A protein surface made of helices and a loop poses a mixed chemical problem: a partner must cover aromatic and aliphatic side chains while accommodating the charges and exposed backbone beside them. Here the surface belongs to a transposase IS30-like HTH domain-containing protein, and the partner is a nanobody. All structures and binding effects described are inferred by computation, not observed.

Target sequence: MEATVQRKTLTMEDRKVLAEMWAAGERAAVIAVKLGVCPDTVYKELKRGYTGTLNELSRPAYDPARGQAEYQRRLRNRGRWRRDKEEHHGAEAET

Starting nanobody: EVQLVESGGGLVQAGGSLRLSCVASGIIFGDSSIAWYRQPPGNERDWVATIDGLFEVYADSVKGRFTVSRDNAKNTLYLQMNSLEPEDTATYYCWDSNRKIWGQGTLVTVSS

This is the structural model for those sequences.
Amino acid sequence: MEATVQRKTLTMEDRKVLAEMWAAGERAAVIAVKLGVCPDTVYKELKRGYTGTLNELSRPAYDPARGQAEYQRRLRNRGRWRRDKEEHHGAEAET
Amino acid sequence: EVQLVESGGGLVQAGGSLRLSCVASGIIFGDSSIAWYRQPPGNERDWVATIDGLFEVYADSVKGRFTVSRDNAKNTLYLQMNSLEPEDTATYYCWDSNRKIWGQGTLVTVSS
Repeated sequence: MEATVQRKTLTMEDRKVLAEMWAAGERAAVIAVKLGVCPDTVYKELKRGYTGTLNELSRPAYDPARGQAEYQRRLRNRGRWRRDKEEHHGAEAET
Repeated sequence: EVQLVESGGGLVQAGGSLRLSCVASGIIFGDSSIAWYRQPPGNERDWVATIDGLFEVYADSVKGRFTVSRDNAKNTLYLQMNSLEPEDTATYYCWDSNRKIWGQGTLVTVSS
């Protein structure tokens, strides 16, 4: 696969751009265009990096490091047999 | 001439329900992050609820009683308020976080 075809996979740089735009009040659809993904991908990433608190604009606060760590954790688990799926589900949604 | 206009406020008995609306003109809400705030008499504005794409989040004081929703066909955000308490008395505002604009407010009075 060429790198341009893989741009639908968010990089850490993409997550930092997402975090800056989100904190500035930008719409998810506009962020999606900027990153070359669909809006659903942006919302899924926001949920992965959700800190459990609100930012100053009363939006769900997003941490790009948390988003990347959660994505990488889930990616490793997809390549493995899923005996313990429920045990791996994040319980941190409320923090 | 971008405006948010709240409506649906009024006087209601404790335990009752109201549905507030926030209609946008001059813009299309779309997937905008919209929040409800309220300002009790003589107090600061307090956050109530936010709807933002796949997120609906609520202040603890209203969780389970209030529901935020969106109707994009009508360019309208709703706040359904059930089991109202006198402490819910306030002027309710909608807030567009993306454009950083406030509505004018609608007064809700809950009598005991």

Numbering is sequential along each chain and follows no antibody scheme. At the start, the nanobody's CDR2 meets target Trp22, Tyr43, Leu46 and Lys47 in the helices, and Tyr50, Ser58, Arg59 and Pro60 in the loop. CDR3 reaches target Leu57, Arg59 and the stretch from Ala24 to Arg27, with further contacts from CDR1 and the framework. Each trial modifies the current lead, the best design so far.

Trial 1 changes Phe55 to Asn in CDR2, and the variant is predicted to engage the target less strongly than the starting design. The phenyl ring lies against target Leu46, Lys47, Tyr50 and Pro60, whereas the variant cannot be placed reliably. A short, polar amide probably covers this largely hydrocarbon surface poorly. Phe55 stays.

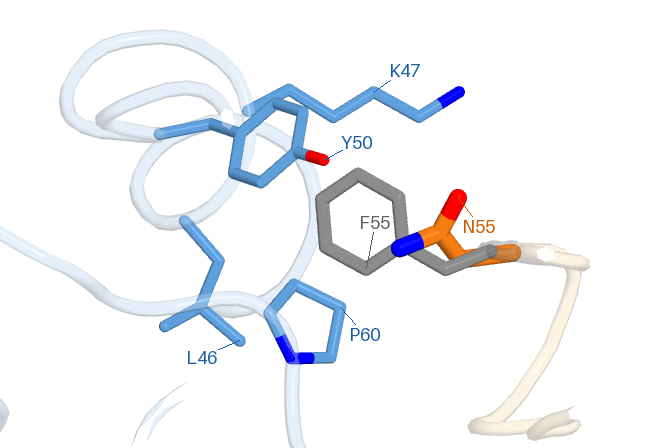
Phe55 to Asn laid onto the earlier pose, with the old side chain gray, the new one orange, and target Leu46, Lys47, Tyr50 and Pro60 blue. In every panel, a dashed line is a polar contact in that particular model; the discussion ignores those that don't recur across predictions.

In trial 2, after Ser97 to Asn in CDR3, predicted binding improves. Both residues hydrogen-bond to the backbone of target Leu57, but asparagine gives up serine's contact with target Arg59. Binder Tyr37 also loses its packing on target Ser58, and binder Thr50 and Asn98 lose hydrogen bonds to the target backbone. These losses do not explain the gain. The Asn97 variant becomes the current lead.

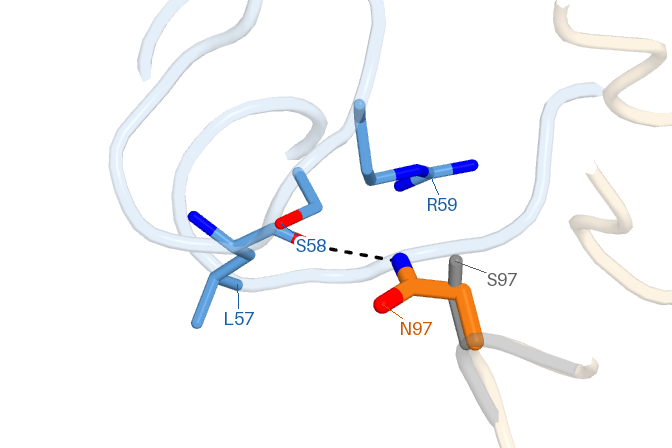
Ser97 to Asn, with the old binder laid onto the new pose, beside target Leu57, Ser58 and Arg59.

Trial 3 pairs binder Leu54 to Ile in CDR2 with Lys100 to Phe in CDR3, and the variant shows greatly reduced predicted binding. In the lead, Leu54 rests on target Tyr43 and Lys100 only grazes target Leu57. No dependable pose emerges for the variant. Branching nearer the backbone may spoil the fit against tyrosine, or the new ring may be hard to house; the effects cannot be separated.

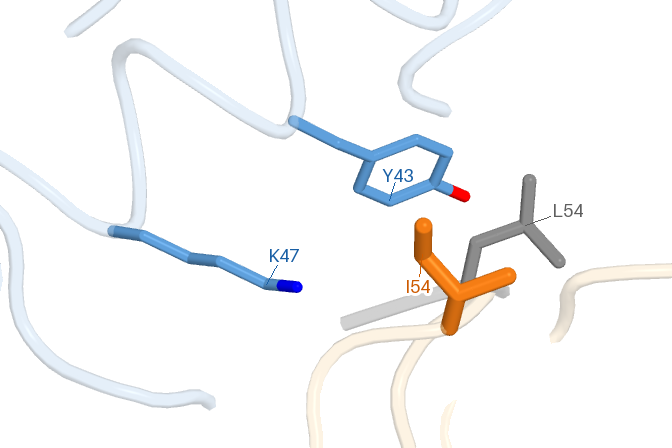
Binder Leu54 to Ile, with target Tyr43 and Lys47.

In trial 4, Gly53 to Glu with Val57 to Ile, both in CDR2, appears highly detrimental to computed binding. Gly53 lies just within reach of target Tyr43, and Val57 sits against target Tyr50 and Pro60. Both substitutions add bulk, and one adds charge, so crowding or an unsatisfied carboxylate is plausible, although the variant's placement is too uncertain to tell.

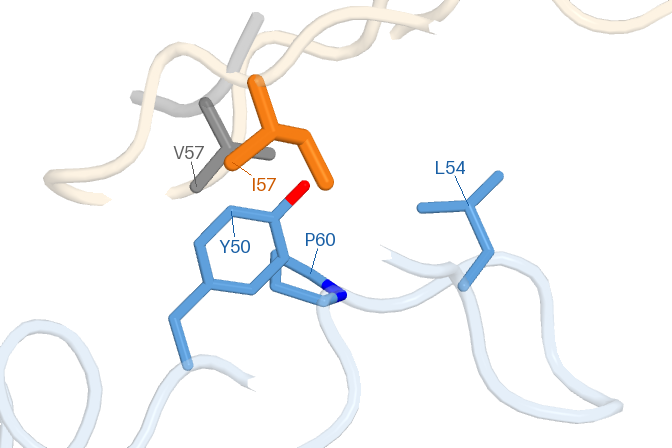
Binder Val57 to Ile, with target Tyr50, Leu54 and Pro60.

Trial 5 grafts Ser33 to Gly in CDR1 and Phe55 to Tyr onto the current lead, which sharply loosens its modelled grip. Ser33 has only marginal contact with target Ser58, while Phe55 covers the patch around target Leu46. The variant finds no convincing position. A tyrosine hydroxyl could be costly to bury, and glycine could make CDR1 too flexible, but neither can be singled out.

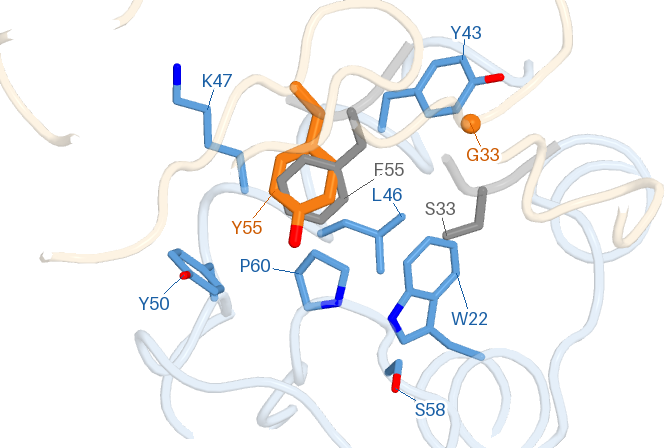
Phe55 to Tyr and Ser33 to Gly, with target residues including Leu46, Lys47, Tyr50 and Ser58.

In trial 6, owing to Ser33 to Gln alone, the complex is predicted to weaken. Serine's light touch on target Ser58 gives way to an uncertain pose. Since both side chains are polar and neutral, length is the likelier difficulty: a residue that contributes little contact may still have little room to grow.

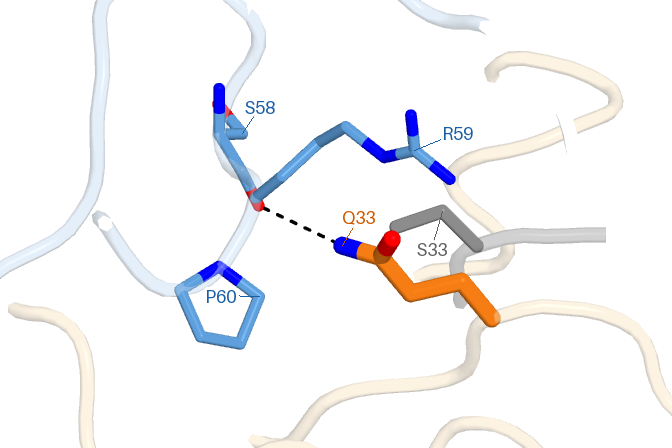
Ser33 to Gln, with target Ser58, Arg59 and Pro60.

Trial 7 combines Phe55 to Leu with Asn98 to Ser in CDR3, and this variant is predicted to engage the target far more strongly than the current lead. Leucine keeps the contacts with target Leu46, Lys47 and Pro60 but lets go of Tyr50. Binder position 98 has no persistent contact before or after. Elsewhere, binder Asn97 gains packing on target Ser58, and binder Asp31 loses a salt bridge to target Arg27.

Leucine may fit the nonpolar patch better than a flat ring, though serine could act indirectly through the shape of CDR3. The credit belongs to the pair, and both are carried into the new lead.

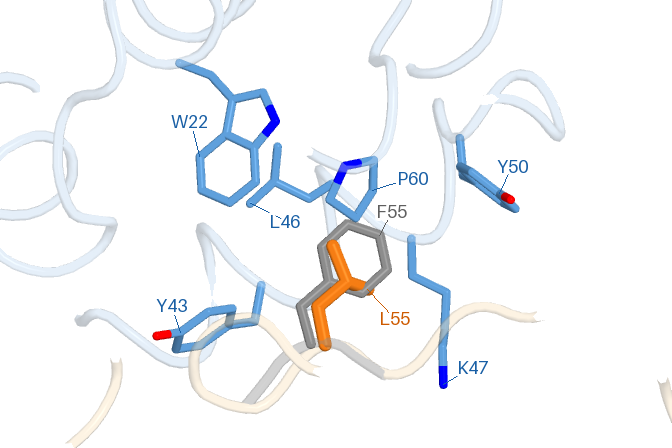
Phe55 to Leu, with target Trp22, Tyr43, Leu46, Lys47, Tyr50 and Pro60.

In trial 8, after the reversion Asn97 to Ser, predicted binding deteriorates steeply. Asparagine hydrogen-bonds to the backbone of target Leu57 and lies against Ser58; serine now only brushes them. The longer amide seems to span a gap that the hydroxyl cannot in this setting, a preference that agrees with trial 2.

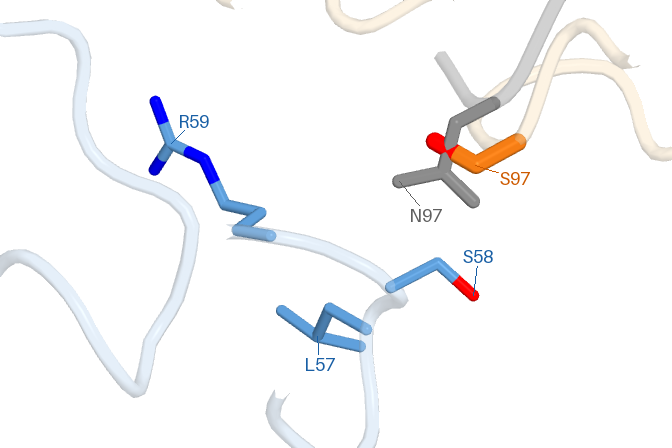
Asn97 to Ser, with target Leu57, Ser58 and Arg59.

The Asp52 to Phe variant of trial 9 shows much reduced binding in the model. This CDR2 aspartate contacts target Trp22 and Pro60 and forms a salt bridge with Arg59. Phenylalanine touches Trp22 and Arg59, but forfeits the charge pair and the Pro60 contact. Extra hydrophobic surface apparently cannot repay the loss of the arginine's counter-charge.

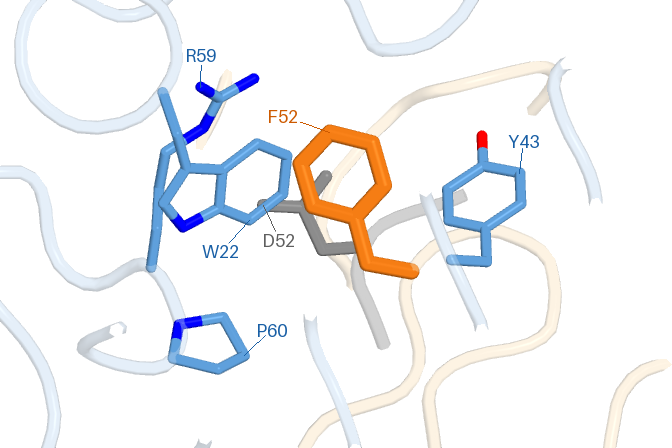
Asp52 to Phe, with target Trp22, Tyr43, Arg59 and Pro60.

In trial 10, Gly53 to Leu appears strongly detrimental to predicted binding. Leucine packs against target Tyr43, which glycine scarcely reaches, and binder Leu55 picks up target Trp22, but binder Asn97 loses its packing on target Ser58. The added side chain may nudge the binder off its seat, or disfavor a backbone shape that glycine permits. New contacts need not mean a better interface.

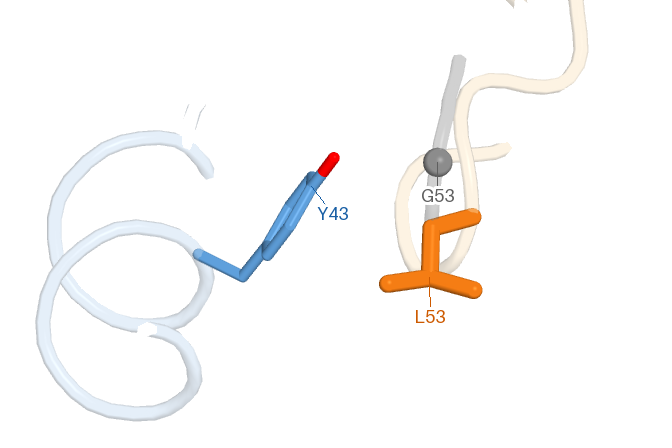
Gly53 to Leu, with target Tyr43.

Trial 11 grafts Ser33 to Ala together with Gly53 to Leu onto the current lead, greatly loosening its predicted grip. The original residues skim target Ser58 and Tyr43, respectively, and the variant has no well-defined placement. Because Leu53 is damaging alone, little can be inferred about alanine except that it provides no rescue.

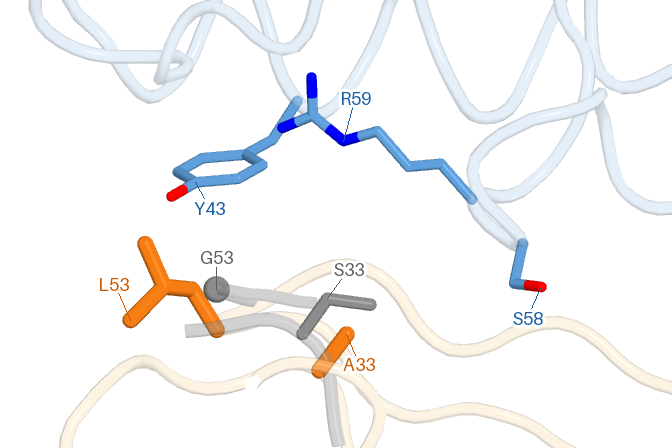
Gly53 to Leu and Ser33 to Ala, with target Tyr43, Ser58 and Arg59.

In trial 12, owing to Ser33 to Arg and Asn97 to Tyr, the modelled complex weakens severely. Both positions adjoin target Ser58, and Asn97 supplies the hydrogen bond to target Leu57. With no trustworthy pose, the cause is open, but two large side chains may crowd the same stretch of loop.

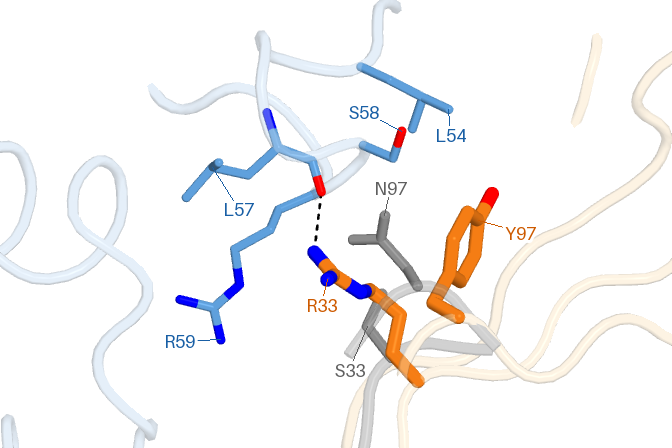
Asn97 to Tyr and Ser33 to Arg, with target Leu54, Leu57, Ser58 and Arg59.

Trial 13 makes Ser33 to Arg by itself, and the variant is expected to engage the target far less strongly than the current lead. The small residue beside target Ser58 becomes long and cationic, and the binder again cannot be placed with confidence. Repulsion from target Arg59 may contribute, though the setback with neutral glutamine suggests that size matters too.

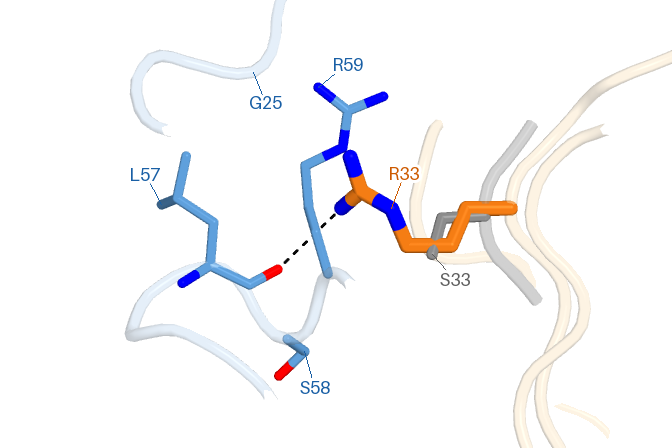
Ser33 to Arg, with target Gly25, Leu57, Ser58 and Arg59.

In trial 14, after binder Val57 to Ala, computed binding remains comparable. Alanine still meets target Tyr50 and Pro60. Binder Trp47 gains contact with target Tyr50, and binder Leu55 with target Trp22 and Tyr43, while Asp52 parts from target Pro60. Neighbors may thus compensate for the smaller side chain. The lead keeps valine.

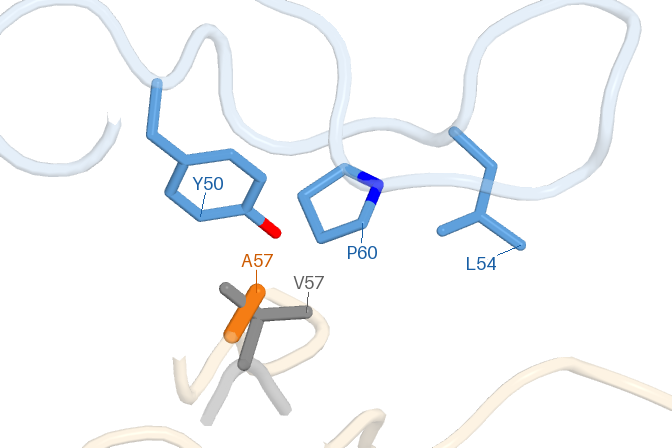
Binder Val57 to Ala, with target Tyr50, Leu54 and Pro60.

The Arg99 to Asn variant of trial 15 shows essentially unchanged predicted binding. Neither residue makes a lasting contact from this CDR3 position. Arg99 lies near the like-charged target Arg27 in the starting design, but in the current lead there seems to be little repulsion left to relieve. Arginine is retained.

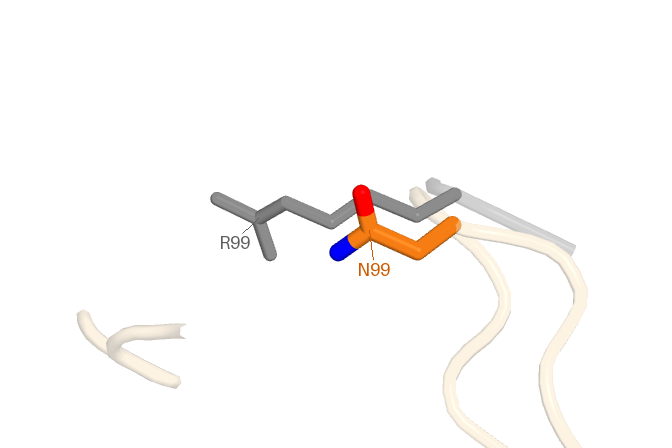
Arg99 to Asn, with no target residue near enough to be drawn.

In trial 16, Leu55 to Trp with Asn97 to His appears very detrimental to modelled binding. The pair replaces both the leucine on target Leu46, Lys47 and Pro60 and the amide bonded to target Leu57, leaving no reliable pose. The indole may be too large, or the imidazole may lack the amide's hydrogen-bond geometry; either could account for the loss.

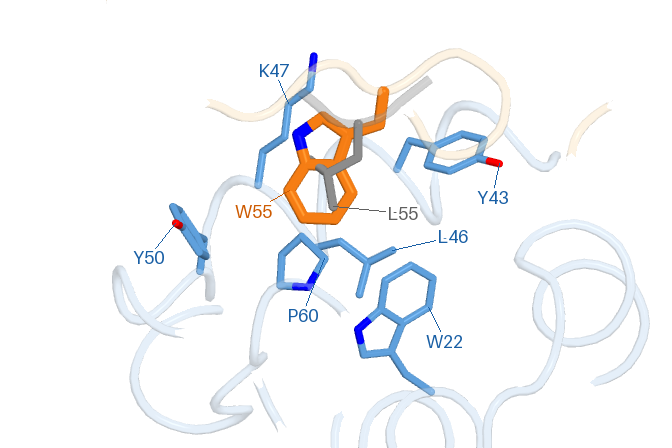
Leu55 to Trp, with target Trp22, Tyr43, Leu46, Lys47, Tyr50 and Pro60.

Trial 17 grafts both Asp52 to Phe and Asn97 to Ser onto the current lead, and its predicted grip loosens greatly. The pose shifts: Phe52 settles among target Trp22, Ala28, Tyr43, Leu46 and Pro60, Ser97 hydrogen-bonds to target Arg59, and binder Asp31 pairs with target Arg27. In exchange, the salt bridge to Arg59 and the backbone bond to Leu57 disappear, and binder Leu54, Leu55 and Val57 lose target Tyr43, Leu46 and Tyr50, respectively. Each substitution is unfavorable alone, and together they seem to house the ring at the expense of the surrounding interface.

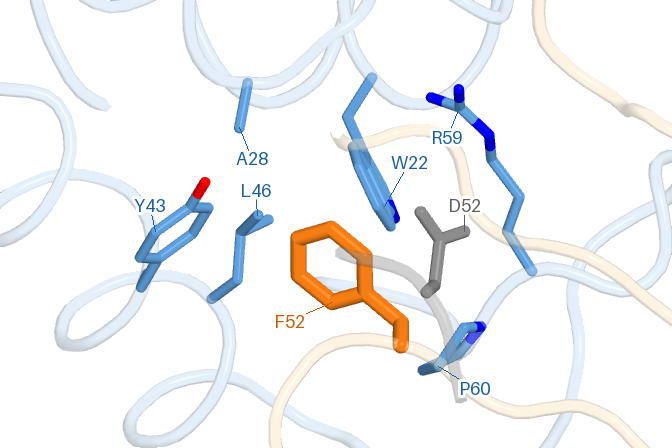
Asp52 to Phe, with target Trp22, Ala28, Tyr43, Leu46, Arg59 and Pro60.

In trial 18, owing to binder Val57 to Thr, the complex is predicted to weaken greatly. Threonine keeps the contacts with target Tyr50 and Pro60. Binder Asp52 loses target Pro60, but that also happens with the tolerated alanine, so contacts alone do not explain the result. Threonine is close to valine in shape, which suggests that the cost lies in putting a hydroxyl against nonpolar rings.

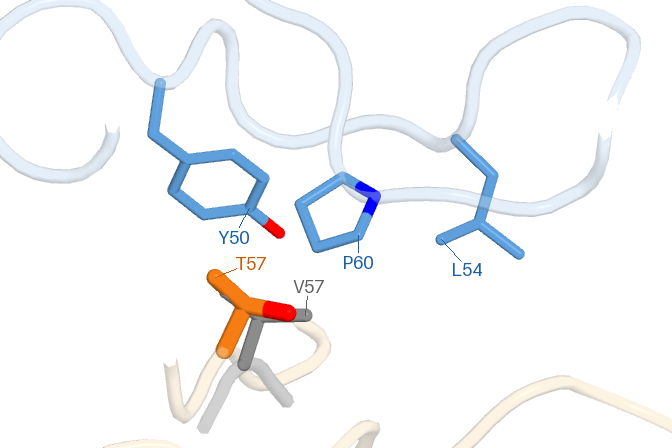
Binder Val57 to Thr, with target Tyr50, Leu54 and Pro60.

The best design overall is the lead from trial 7, carrying Phe55 to Leu, Ser97 to Asn and Asn98 to Ser. It is predicted to bind far better than the starting nanobody, with moderate confidence in the modelled interface.

Final nanobody: EVQLVESGGGLVQAGGSLRLSCVASGIIFGDSSIAWYRQPPGNERDWVATIDGLLEVYADSVKGRFTVSRDNAKNTLYLQMNSLEPEDTATYYCWDNSRKIWGQGTLVTVSS

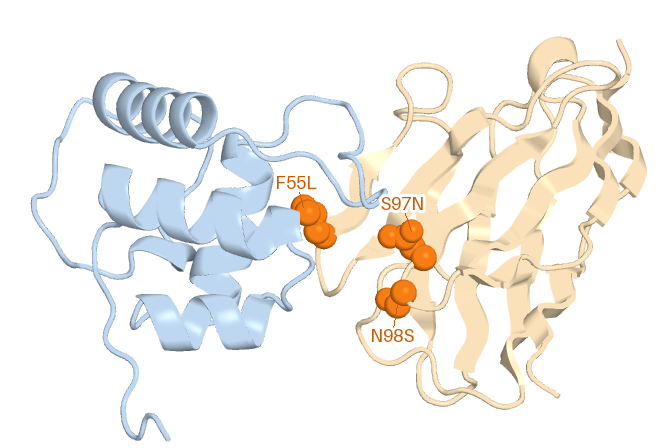
The whole final complex, with the target pale blue, the binder pale orange and the side chains that differ from the start as orange spheres.

For this target, the predictions favor a compact, mostly nonpolar CDR2 face supported by two polar interactions. Binder Asp52 supplies a carboxylate for target Arg59 beside Trp22, and binder Asn97 in CDR3 hydrogen-bonds to the backbone of target Leu57. Binder position 55 suits a hydrophobic side chain against target Leu46, Lys47 and Pro60, with leucine, tested alongside Ser98, faring best. Binder position 57 suits a small nonpolar residue, valine or alanine, against target Tyr50 and Pro60. Binder Leu54 on target Tyr43, binder Thr50 on target Pro60 and framework Trp47 on target Leu54 complete the face, though none is tested alone.

The predictions also favor keeping binder Gly53 and Ser33, small residues at the margin of contact. They disfavor added bulk at those two positions, polar side chains such as Asn55 or Thr57 on the nonpolar patches, a return to serine at 97, and trading the Asp52 salt bridge for aromatic packing.